# Mutational analysis of a nanobody designed against UPF0122 protein GX082_06655

The target is UPF0122 protein GX082_06655 from Eubacteriales.

Target sequence: MDMKEVVRIGLLMDLYENLLTERQRDIMHQYINEDFSLNEISELTGVTRQAAHDTVKKSIHRLERFEKALGLIKHNDELRQKLKNIKEKLNDAGVRIADKELDELISEI

Starting nanobody, numbered sequentially along the chain: QVQLVESGGGLVQAEGSLRLSCLVSGDIFSTALMGWYRQAPGKQREFVARIGFRGSTYYADSVRGRFTISKDNSKKTLYLQMGSLQPEDTAVYYCRLINSTTYWGQGTQVTVSS

Folding the sequences together gives this model.
């Protein structure tokens, strides 16, 4: 799996996993976090390998549809970039008293 | 240059506690998925815990309720607080960061005596 896709699925899960069924969420965590193969997921969950594959694909599709409708990744990226730009402007002017607060805010988004 | 340096490992009695740290150099801390993995002698490396960008956490079943993952963005440090340690937790613990590629630390040994 492409590591950029792993990161994107991780972002989608951070935002939207509670909108998945518990089974979808568990299978997705096994797939992404625990590096389980579809065969291993099949053995752990008792479903066929094809059903595990279908669940992963459907879950990713649902997560992407949530992002298409709600746009939270896009919004957070834009906000984070604006905050970084403000920090850069302050640093260019020799002002660093807000660095800690800006860094904390950027990390929360 | 990205470097991950784990520390805080050591020898501890069963039911004891340890806190592992992973100091991250470079600018990837805020843009990477982060987690802890471990490898016992003769076993494959296994997942322990992950922390999401917004602070959500996910744990392997074997450690849920006993371990706590956290991070301090100002110190660029990832933590693993390990409680109620058992001999089965004996392993080398690695921090892992993922962005466009994967980064591993050198590992820190945790040994739990019975």
């Amino acid at each position: 799996m492409d590591m950029k896709e792993v990161v994107r699925i991780g972002l989608l899960m951070d935002l939207y996993e509670n909108l998945l069924t518990e089974r979808q969420r568990d299978i997705m965590h096994q797939y992404i976090n625990e590096d389980f193969s579809l065969n291993e997921i099949s053995e752990l969950t008792g479903v066929t390998r094809q059903a595990a594959h279908d669940t992963v694909k459907k879950s990713i599709h649902r997560l992407e549809r949530f992002e298409k409708a709600l746009g939270l990744i896009k919004h957070n990226d834009e906000l984070r970039q604006k905050l970084k730009n403000i920090k850069e402007k302050l640093n260019d002017a020799g002002v660093r008293i807000a660095d800690k607060e800006l860094d904390e805010l950027i990390s929360e988004i | 240059q990205v470097q991950l340096v784990e520390s805080g490992g050591g020898l501890v009695q069963a039911e004891g506690s340890l806190r592992l740290s992973c100091l991250v150099s470079g600018d990837i801390f805020s843009t990477a998925l982060m987690g802890w993995y471990r490898q016992a002698p003769g076993k494959q490396r296994e997942f322990v815990a992950r922390i999401g960008f917004r602070g959500s956490t996910y744990y392997a079943d074997s450690v849920r309720g006993r371990f706590t993952i956290s991070k301090d963005n100002s110190k660029k440090t990832l933590y693993l607080q390990m409680g109620s340690l058992q001999p089965e937790d004996t392993a080398v613990y690695y921090c892992r960061l993922i962005n466009s590629t994967t980064y591993w630390g050198q590992g820190t040994q945790v040994t739990v005596s019975s």

All structures and effects on binding described here are computational predictions, not measurements.

## 1. p.Arg50Tyr

Binder Arg50, in CDR2, hydrogen-bonds to target Asn33, which it also lies against, and to the target's Ile32 backbone. With p.Arg50Tyr, the binder is predicted to end up binding worse than the starting design, which remains the incumbent. The variant cannot be placed reliably, suggesting that this interface depends on the arginine's hydrogen bonds.

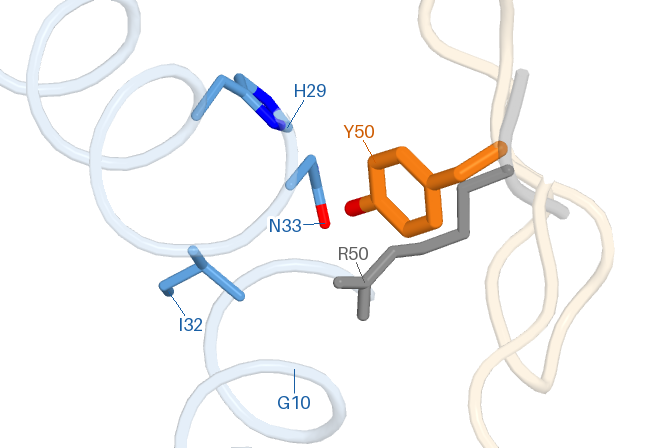
p.Arg50Tyr, with the old side chain gray, the new one orange, and target Gly10, His29, Ile32 and Asn33 blue. Throughout, dashed lines are the polar contacts of just the one model drawn; the discussion ignores those that don't recur across predictions.

## 2. p.Ser100Trp

Binder Ser100, in CDR3, rests against target Lys4. In the p.Ser100Trp variant, the predicted hold on the target is weaker. No dependable binding mode emerges, perhaps because the indole is too bulky for this site.

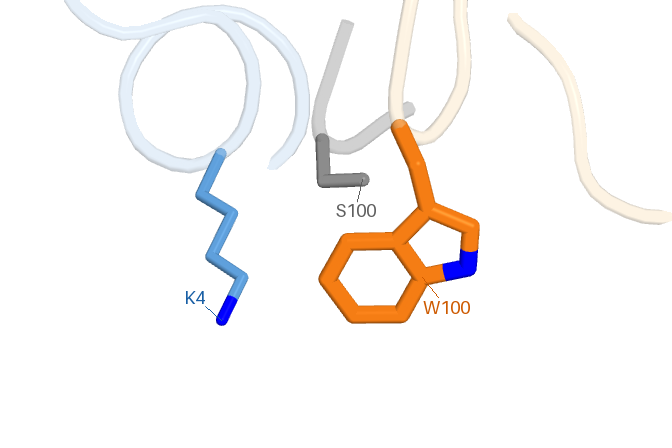
p.Ser100Trp beside target Lys4.

## 3. p.Leu33Glu/p.Tyr58Phe

Binder Leu33, in CDR1, covers target Val6, Val7 and Gly10, while CDR2 Tyr58 contacts target His29, Asn33 and Glu34, hydrogen-bonding to the last. The modelled complex bearing p.Leu33Glu/p.Tyr58Phe is likely far looser than with the incumbent. Its geometry is uncertain. A carboxylate on a nonpolar patch and the loss of a bonding hydroxyl are both plausible costs, which this variant cannot separate.

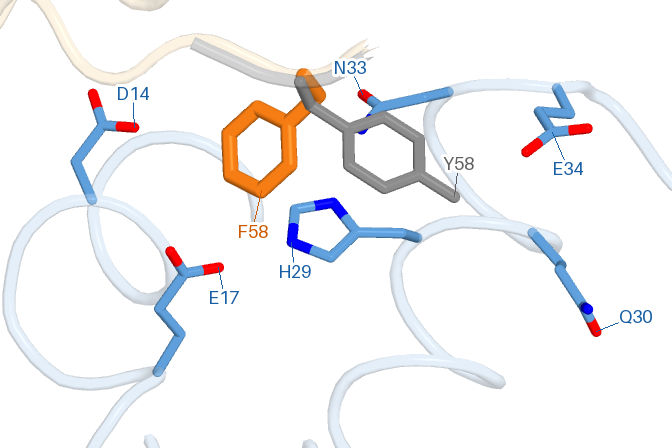
p.Tyr58Phe laid onto the incumbent's pose, near target His29, Asn33 and Glu34.

## 4. p.Arg54Asp

Binder Arg54, in CDR2, lies against target Leu15. On the computed evidence, p.Arg54Asp is a large loss for binding. No reliable placement results. Aspartate lacks arginine's long aliphatic stem and may also be repelled by nearby target Asp14 and Glu108.

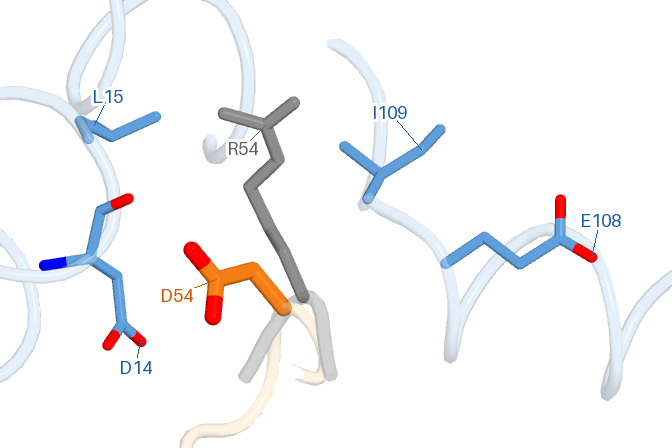
p.Arg54Asp laid onto the incumbent's pose, near target Asp14, Leu15, Glu108 and Ile109.

## 5. p.Thr31Arg/p.Arg54Leu

Binder Thr31, in CDR1, has no consistent partner, whereas Arg54 touches target Leu15. With p.Thr31Arg/p.Arg54Leu, predicted binding is up, and this variant becomes the incumbent.

Arg31 forms a salt bridge with target Asp77 and lies against target Arg80 despite their like charges. Leu54 contacts target Asp14 and Leu15, its backbone hydrogen-bonding to the former, and binder Ser30 now meets target Ser107. Either the added charge pair or a better nonpolar fit could account for the gain.

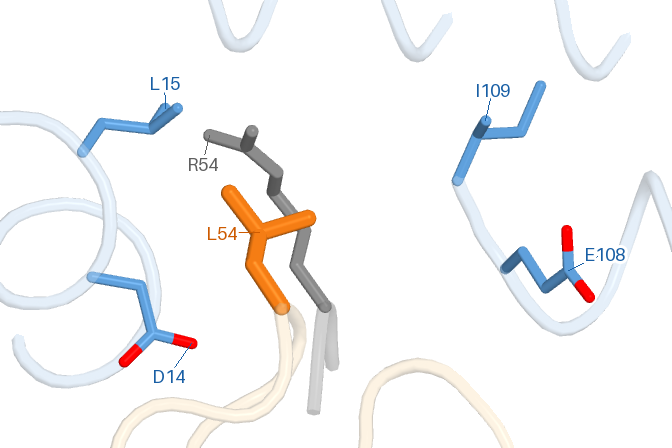
p.Arg54Leu among target Asp14, Leu15, Glu108 and Ile109.

## 6. p.Ser30Gln

Binder Ser30, in CDR1, hydrogen-bonds to target Arg80 and touches target Ser107. For predicted binding, p.Ser30Gln is neutral, and serine stays. Glutamine rests against target Arg80, Ile106 and Ser107, so broader packing may offset the lost hydrogen bond.

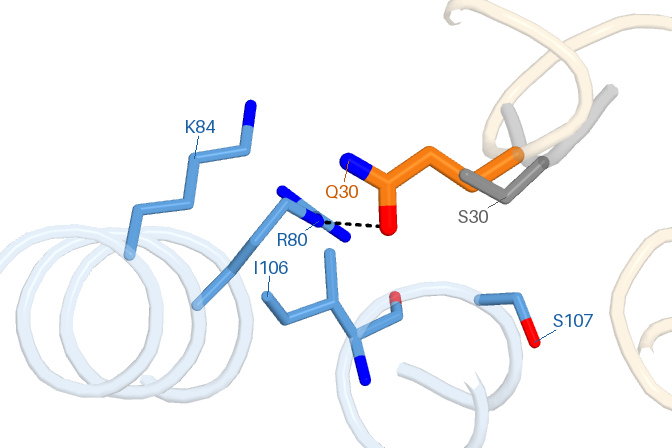
p.Ser30Gln near target Arg80, Lys84, Ile106 and Ser107.

## 7. p.Gly52Val/p.Ser56Asp

In CDR2, Gly52 grazes target Asp14 and Ser56 hydrogen-bonds to it. With p.Gly52Val/p.Ser56Asp, the binder is expected to bind far worse. The variant has no well-defined position on the target. Valine may crowd the loop, and aspartate would set one carboxylate against another, but neither mutation is tested alone.

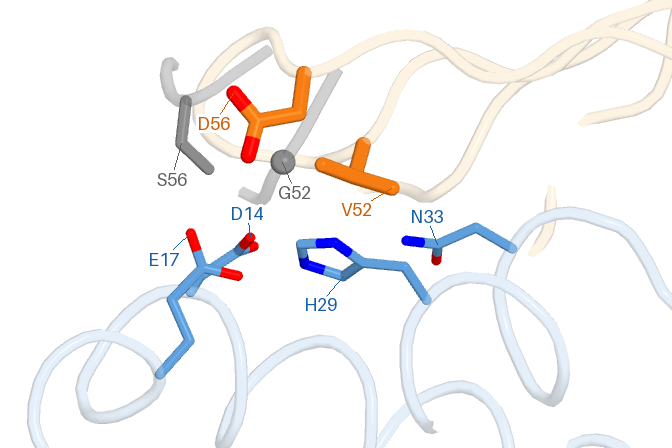
p.Gly52Val/p.Ser56Asp near target Asp14, Glu17, His29 and Asn33.

## 8. p.Arg31Phe

Binder Arg31 pairs with target Asp77 and leans on target Arg80. In the p.Arg31Phe variant, the computed hold is weaker. The ring keeps the Arg80 contact and removes the like charge, but cannot form a salt bridge, suggesting that arginine's polar interactions outweigh its repulsion.

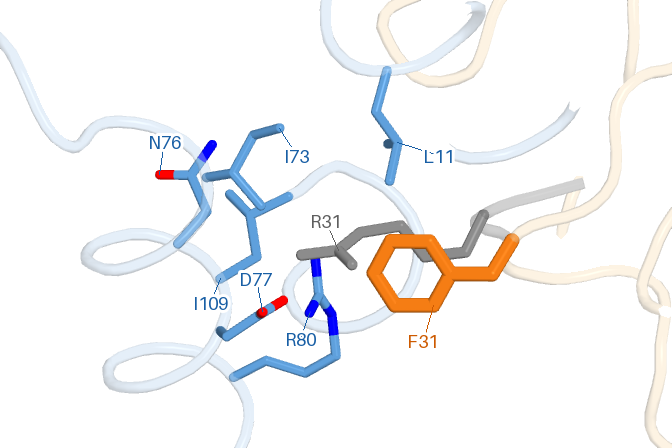
p.Arg31Phe near target Leu11, Asp77, Arg80 and Ile109.

## 9. p.Leu33Tyr

Binder Leu33 sits on the helical patch of target Val6, Val7 and Gly10. The predicted complex bearing p.Leu33Tyr is likely about as tight as the incumbent's, so leucine stays. Tyrosine exchanges target Val7 for Ile32 and hydrogen-bonds to target Asn33, changes that appear to balance.

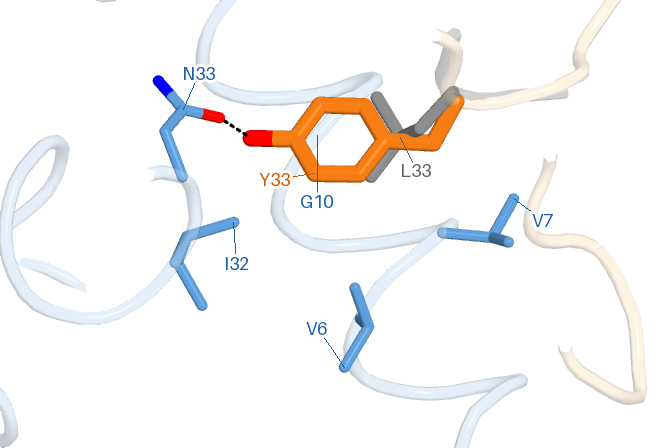
p.Leu33Tyr among target Val6, Val7, Gly10, Ile32 and Asn33.

## 10. p.Ser100Arg

Binder Ser100 still contacts target Lys4. With p.Ser100Arg, predicted binding is down against the incumbent. Arginine keeps that contact but brings two positive charges together, while binder Leu54 and Ile98 lose packing against target Asp14 and Val6, respectively. Repulsion may add to the size penalty suggested by tryptophan.

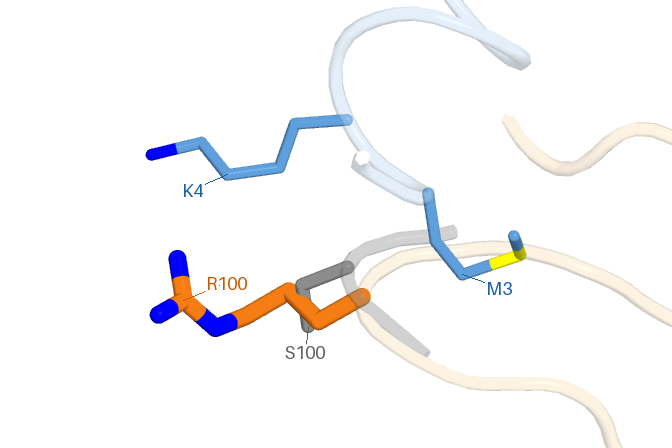
p.Ser100Arg beside target Met3 and Lys4.

## 11. p.Ser100Asn

The same binder serine beside target Lys4 now becomes an amide. For modelled binding, p.Ser100Asn is neutral and is not retained. Asparagine preserves the Lys4 contact, although binder Leu54 loses packing against target Asp14. A compact, uncharged residue appears sufficient here.

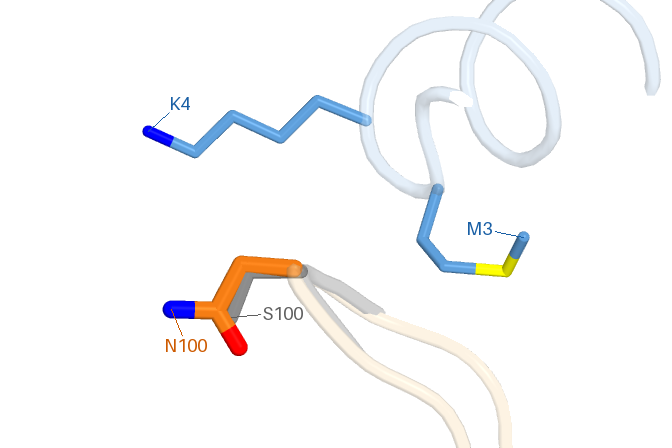
p.Ser100Asn beside target Met3 and Lys4.

## 12. p.Phe53Ile

Binder Phe53, in CDR2, contacts target Val7 and Leu11, and its backbone hydrogen-bonds to target Asp14. With p.Phe53Ile, the binder is predicted to bind better and becomes the incumbent.

Isoleucine keeps the same partners, but its neighbours shift. Binder Leu54 gains target Leu11 and Ile109, and binder Arg50 moves its packing from target Asn33 to Ile32. Binder Leu33 and Phe47 lose target Val7 and Glu34, respectively. The smaller side chain may let CDR2 settle more snugly.

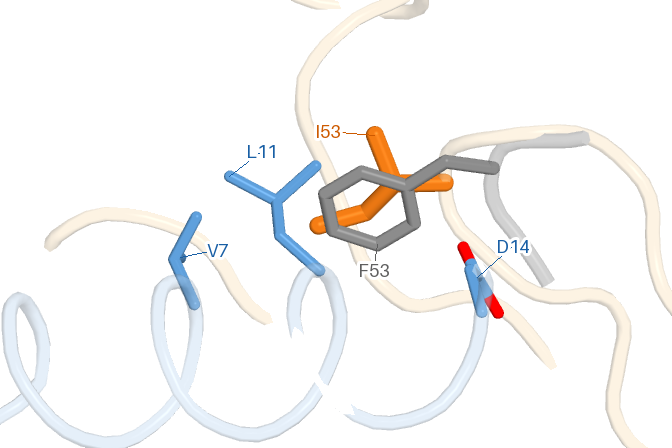
p.Phe53Ile against target Val7, Leu11 and Asp14.

## 13. p.Arg96Lys

Binder Arg96, in CDR3, forms a salt bridge with Asp35 in a target loop. In the p.Arg96Lys variant, the predicted hold is weaker. The bridge survives, but binder Arg50 loses a hydrogen bond to target His29 amid several packing changes. The guanidinium group's geometry may therefore matter beyond its charge.

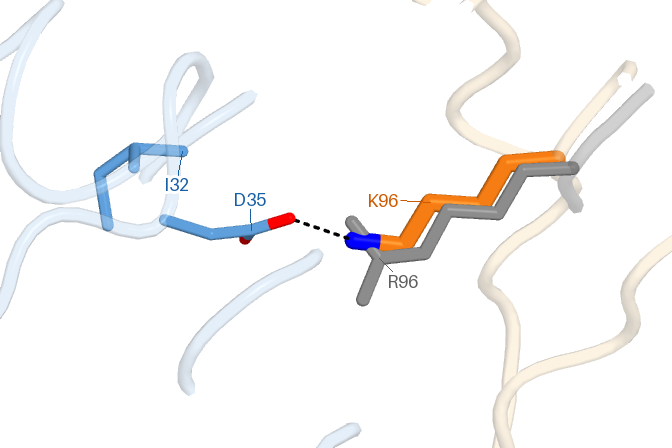
p.Arg96Lys near target Ile32 and Asp35.

## 14. p.Ile98Trp

Binder Ile98, in CDR3, only brushes target Met3, Val6 and Val7. The modelled complex bearing p.Ile98Trp is likely no tighter or looser, and isoleucine stays. Tryptophan skims target Val6, Ile32 and Phe36, so its extra surface probably goes largely unused.

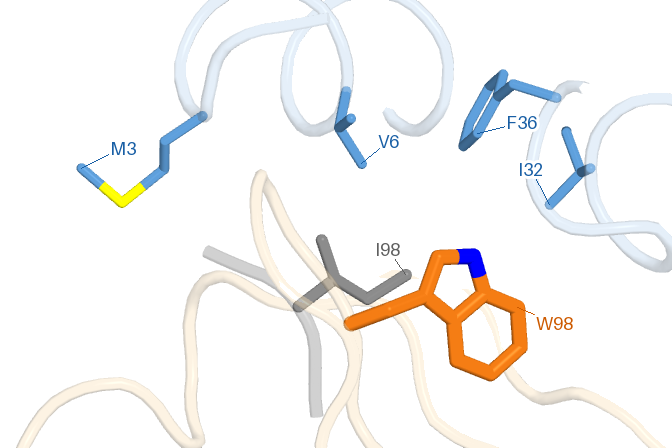
p.Ile98Trp near target Met3, Val6, Ile32 and Phe36.

## 15. p.Asn99Glu

Binder Asn99, in CDR3, makes marginal contact with target Met3 and Val7. As computed, p.Asn99Glu is a non-event for binding and is not kept. Glutamate stays peripheral, grazing those residues and target Lys4. Binder Arg31 loses its bridge to target Asp77, suggesting that this pairing is dispensable here.

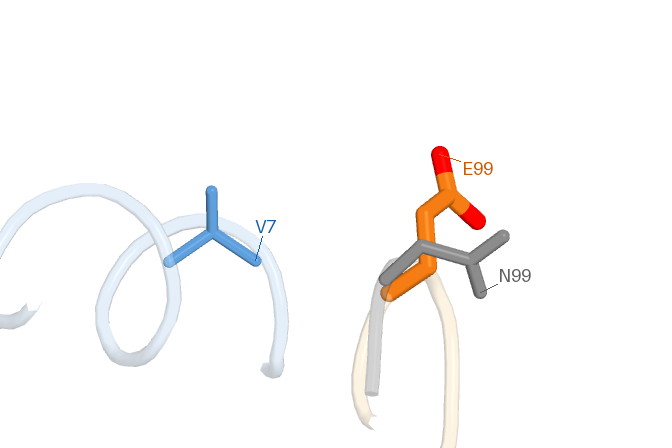
p.Asn99Glu beside target Val7.

## 16. p.Arg31Thr/p.Leu54Tyr

Binder Arg31 engages target Leu11, Asp77 and Arg80, while binder Leu54 contacts target Leu11, Asp14, Leu15 and Ile109. With p.Arg31Thr/p.Leu54Tyr, predicted binding is down.

Threonine only just reaches target Val7, which binder Ile53 no longer contacts. Tyrosine keeps leucine's partners and adds target Asn76. Losing arginine is a plausible cause, consistent with p.Arg31Phe, but a cost from the bulkier tyrosine cannot be excluded.

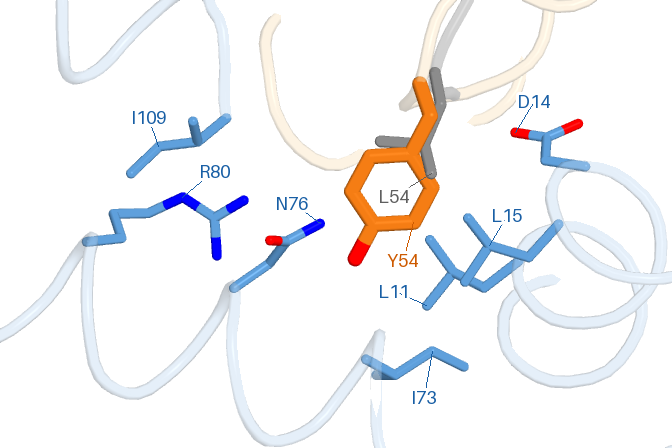
p.Leu54Tyr among target Leu11, Asp14, Leu15, Asn76 and Ile109.

## 17. p.Arg50Tyr

Binder Arg50 now hydrogen-bonds to target His29 and Asn33 and rests on target Ile32. For predicted binding, p.Arg50Tyr is beneficial, and this variant becomes the incumbent.

The ring lies against target His29 and Asn33, while binder Leu33 and Tyr37 gain packing with target Val7 and Asn33, respectively. Binder Arg31 trades its Asp77 bridge and Arg80 packing for a hydrogen bond to the target's Ile109 backbone, and binder Ile53 loses target Val7. Because the same mutation is unfavorable in the starting design, the intervening mutations may anchor the binder well enough for aromatic packing to replace arginine's hydrogen bonds.

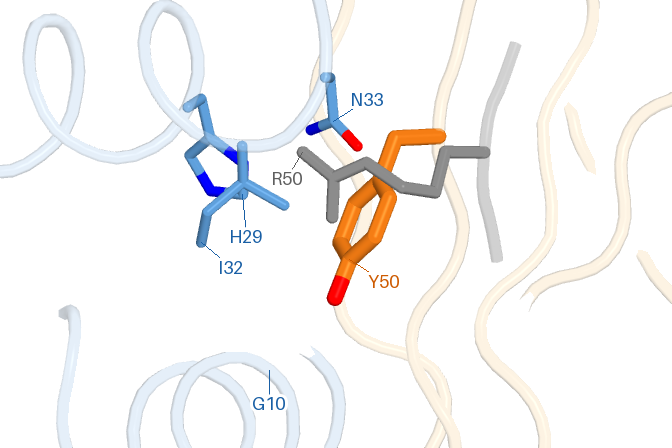
p.Arg50Tyr near target Gly10, His29, Ile32 and Asn33.

## The final design and the target's preferences

The best design carries p.Thr31Arg/p.Arg50Tyr/p.Phe53Ile/p.Arg54Leu. It is predicted to bind far better than the starting nanobody, with a confidently modelled interface.

Final sequence: QVQLVESGGGLVQAEGSLRLSCLVSGDIFSRALMGWYRQAPGKQREFVAYIGILGSTYYADSVRGRFTISKDNSKKTLYLQMGSLQPEDTAVYYCRLINSTTYWGQGTQVTVSS

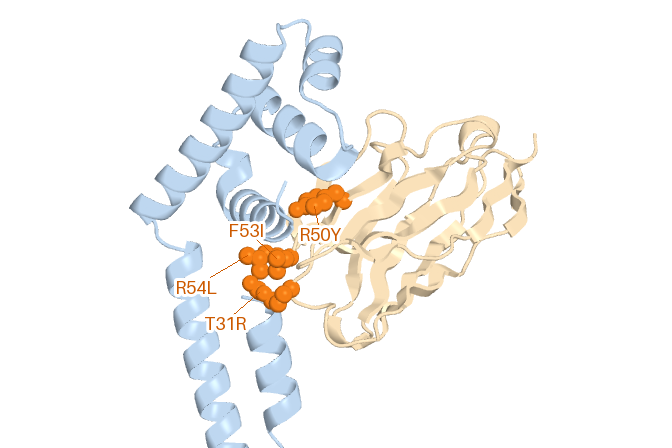
The final complex, with the target pale blue, the binder pale orange and side chains differing from the start as orange spheres.

The predictions favor an interface centred on CDR2. Aliphatic residues at binder positions 53 and 54 cover target Leu11, Leu15 and Ile109, while their backbones and binder Ser56 hydrogen-bond to target Asp14. Binder Tyr50 and Tyr58, with framework Tyr37 and Phe47, engage target Asp26, His29, Asn33 and Glu34, although Tyr50 is favored only in the later background.

Around this core, they favor leucine or tyrosine at binder position 33, arginine at 31 and 96, and a small neutral residue at 100. Binder positions 30, 98 and 99 tolerate the mutations tried without benefit. The predictions argue against bulk beside target Lys4 and acidic residues facing target Asp14, most clearly at binder position 54. Evidence against glutamate at binder position 33, valine at 52, aspartate at 56 and phenylalanine at 58 is less certain, since it comes only from paired mutations.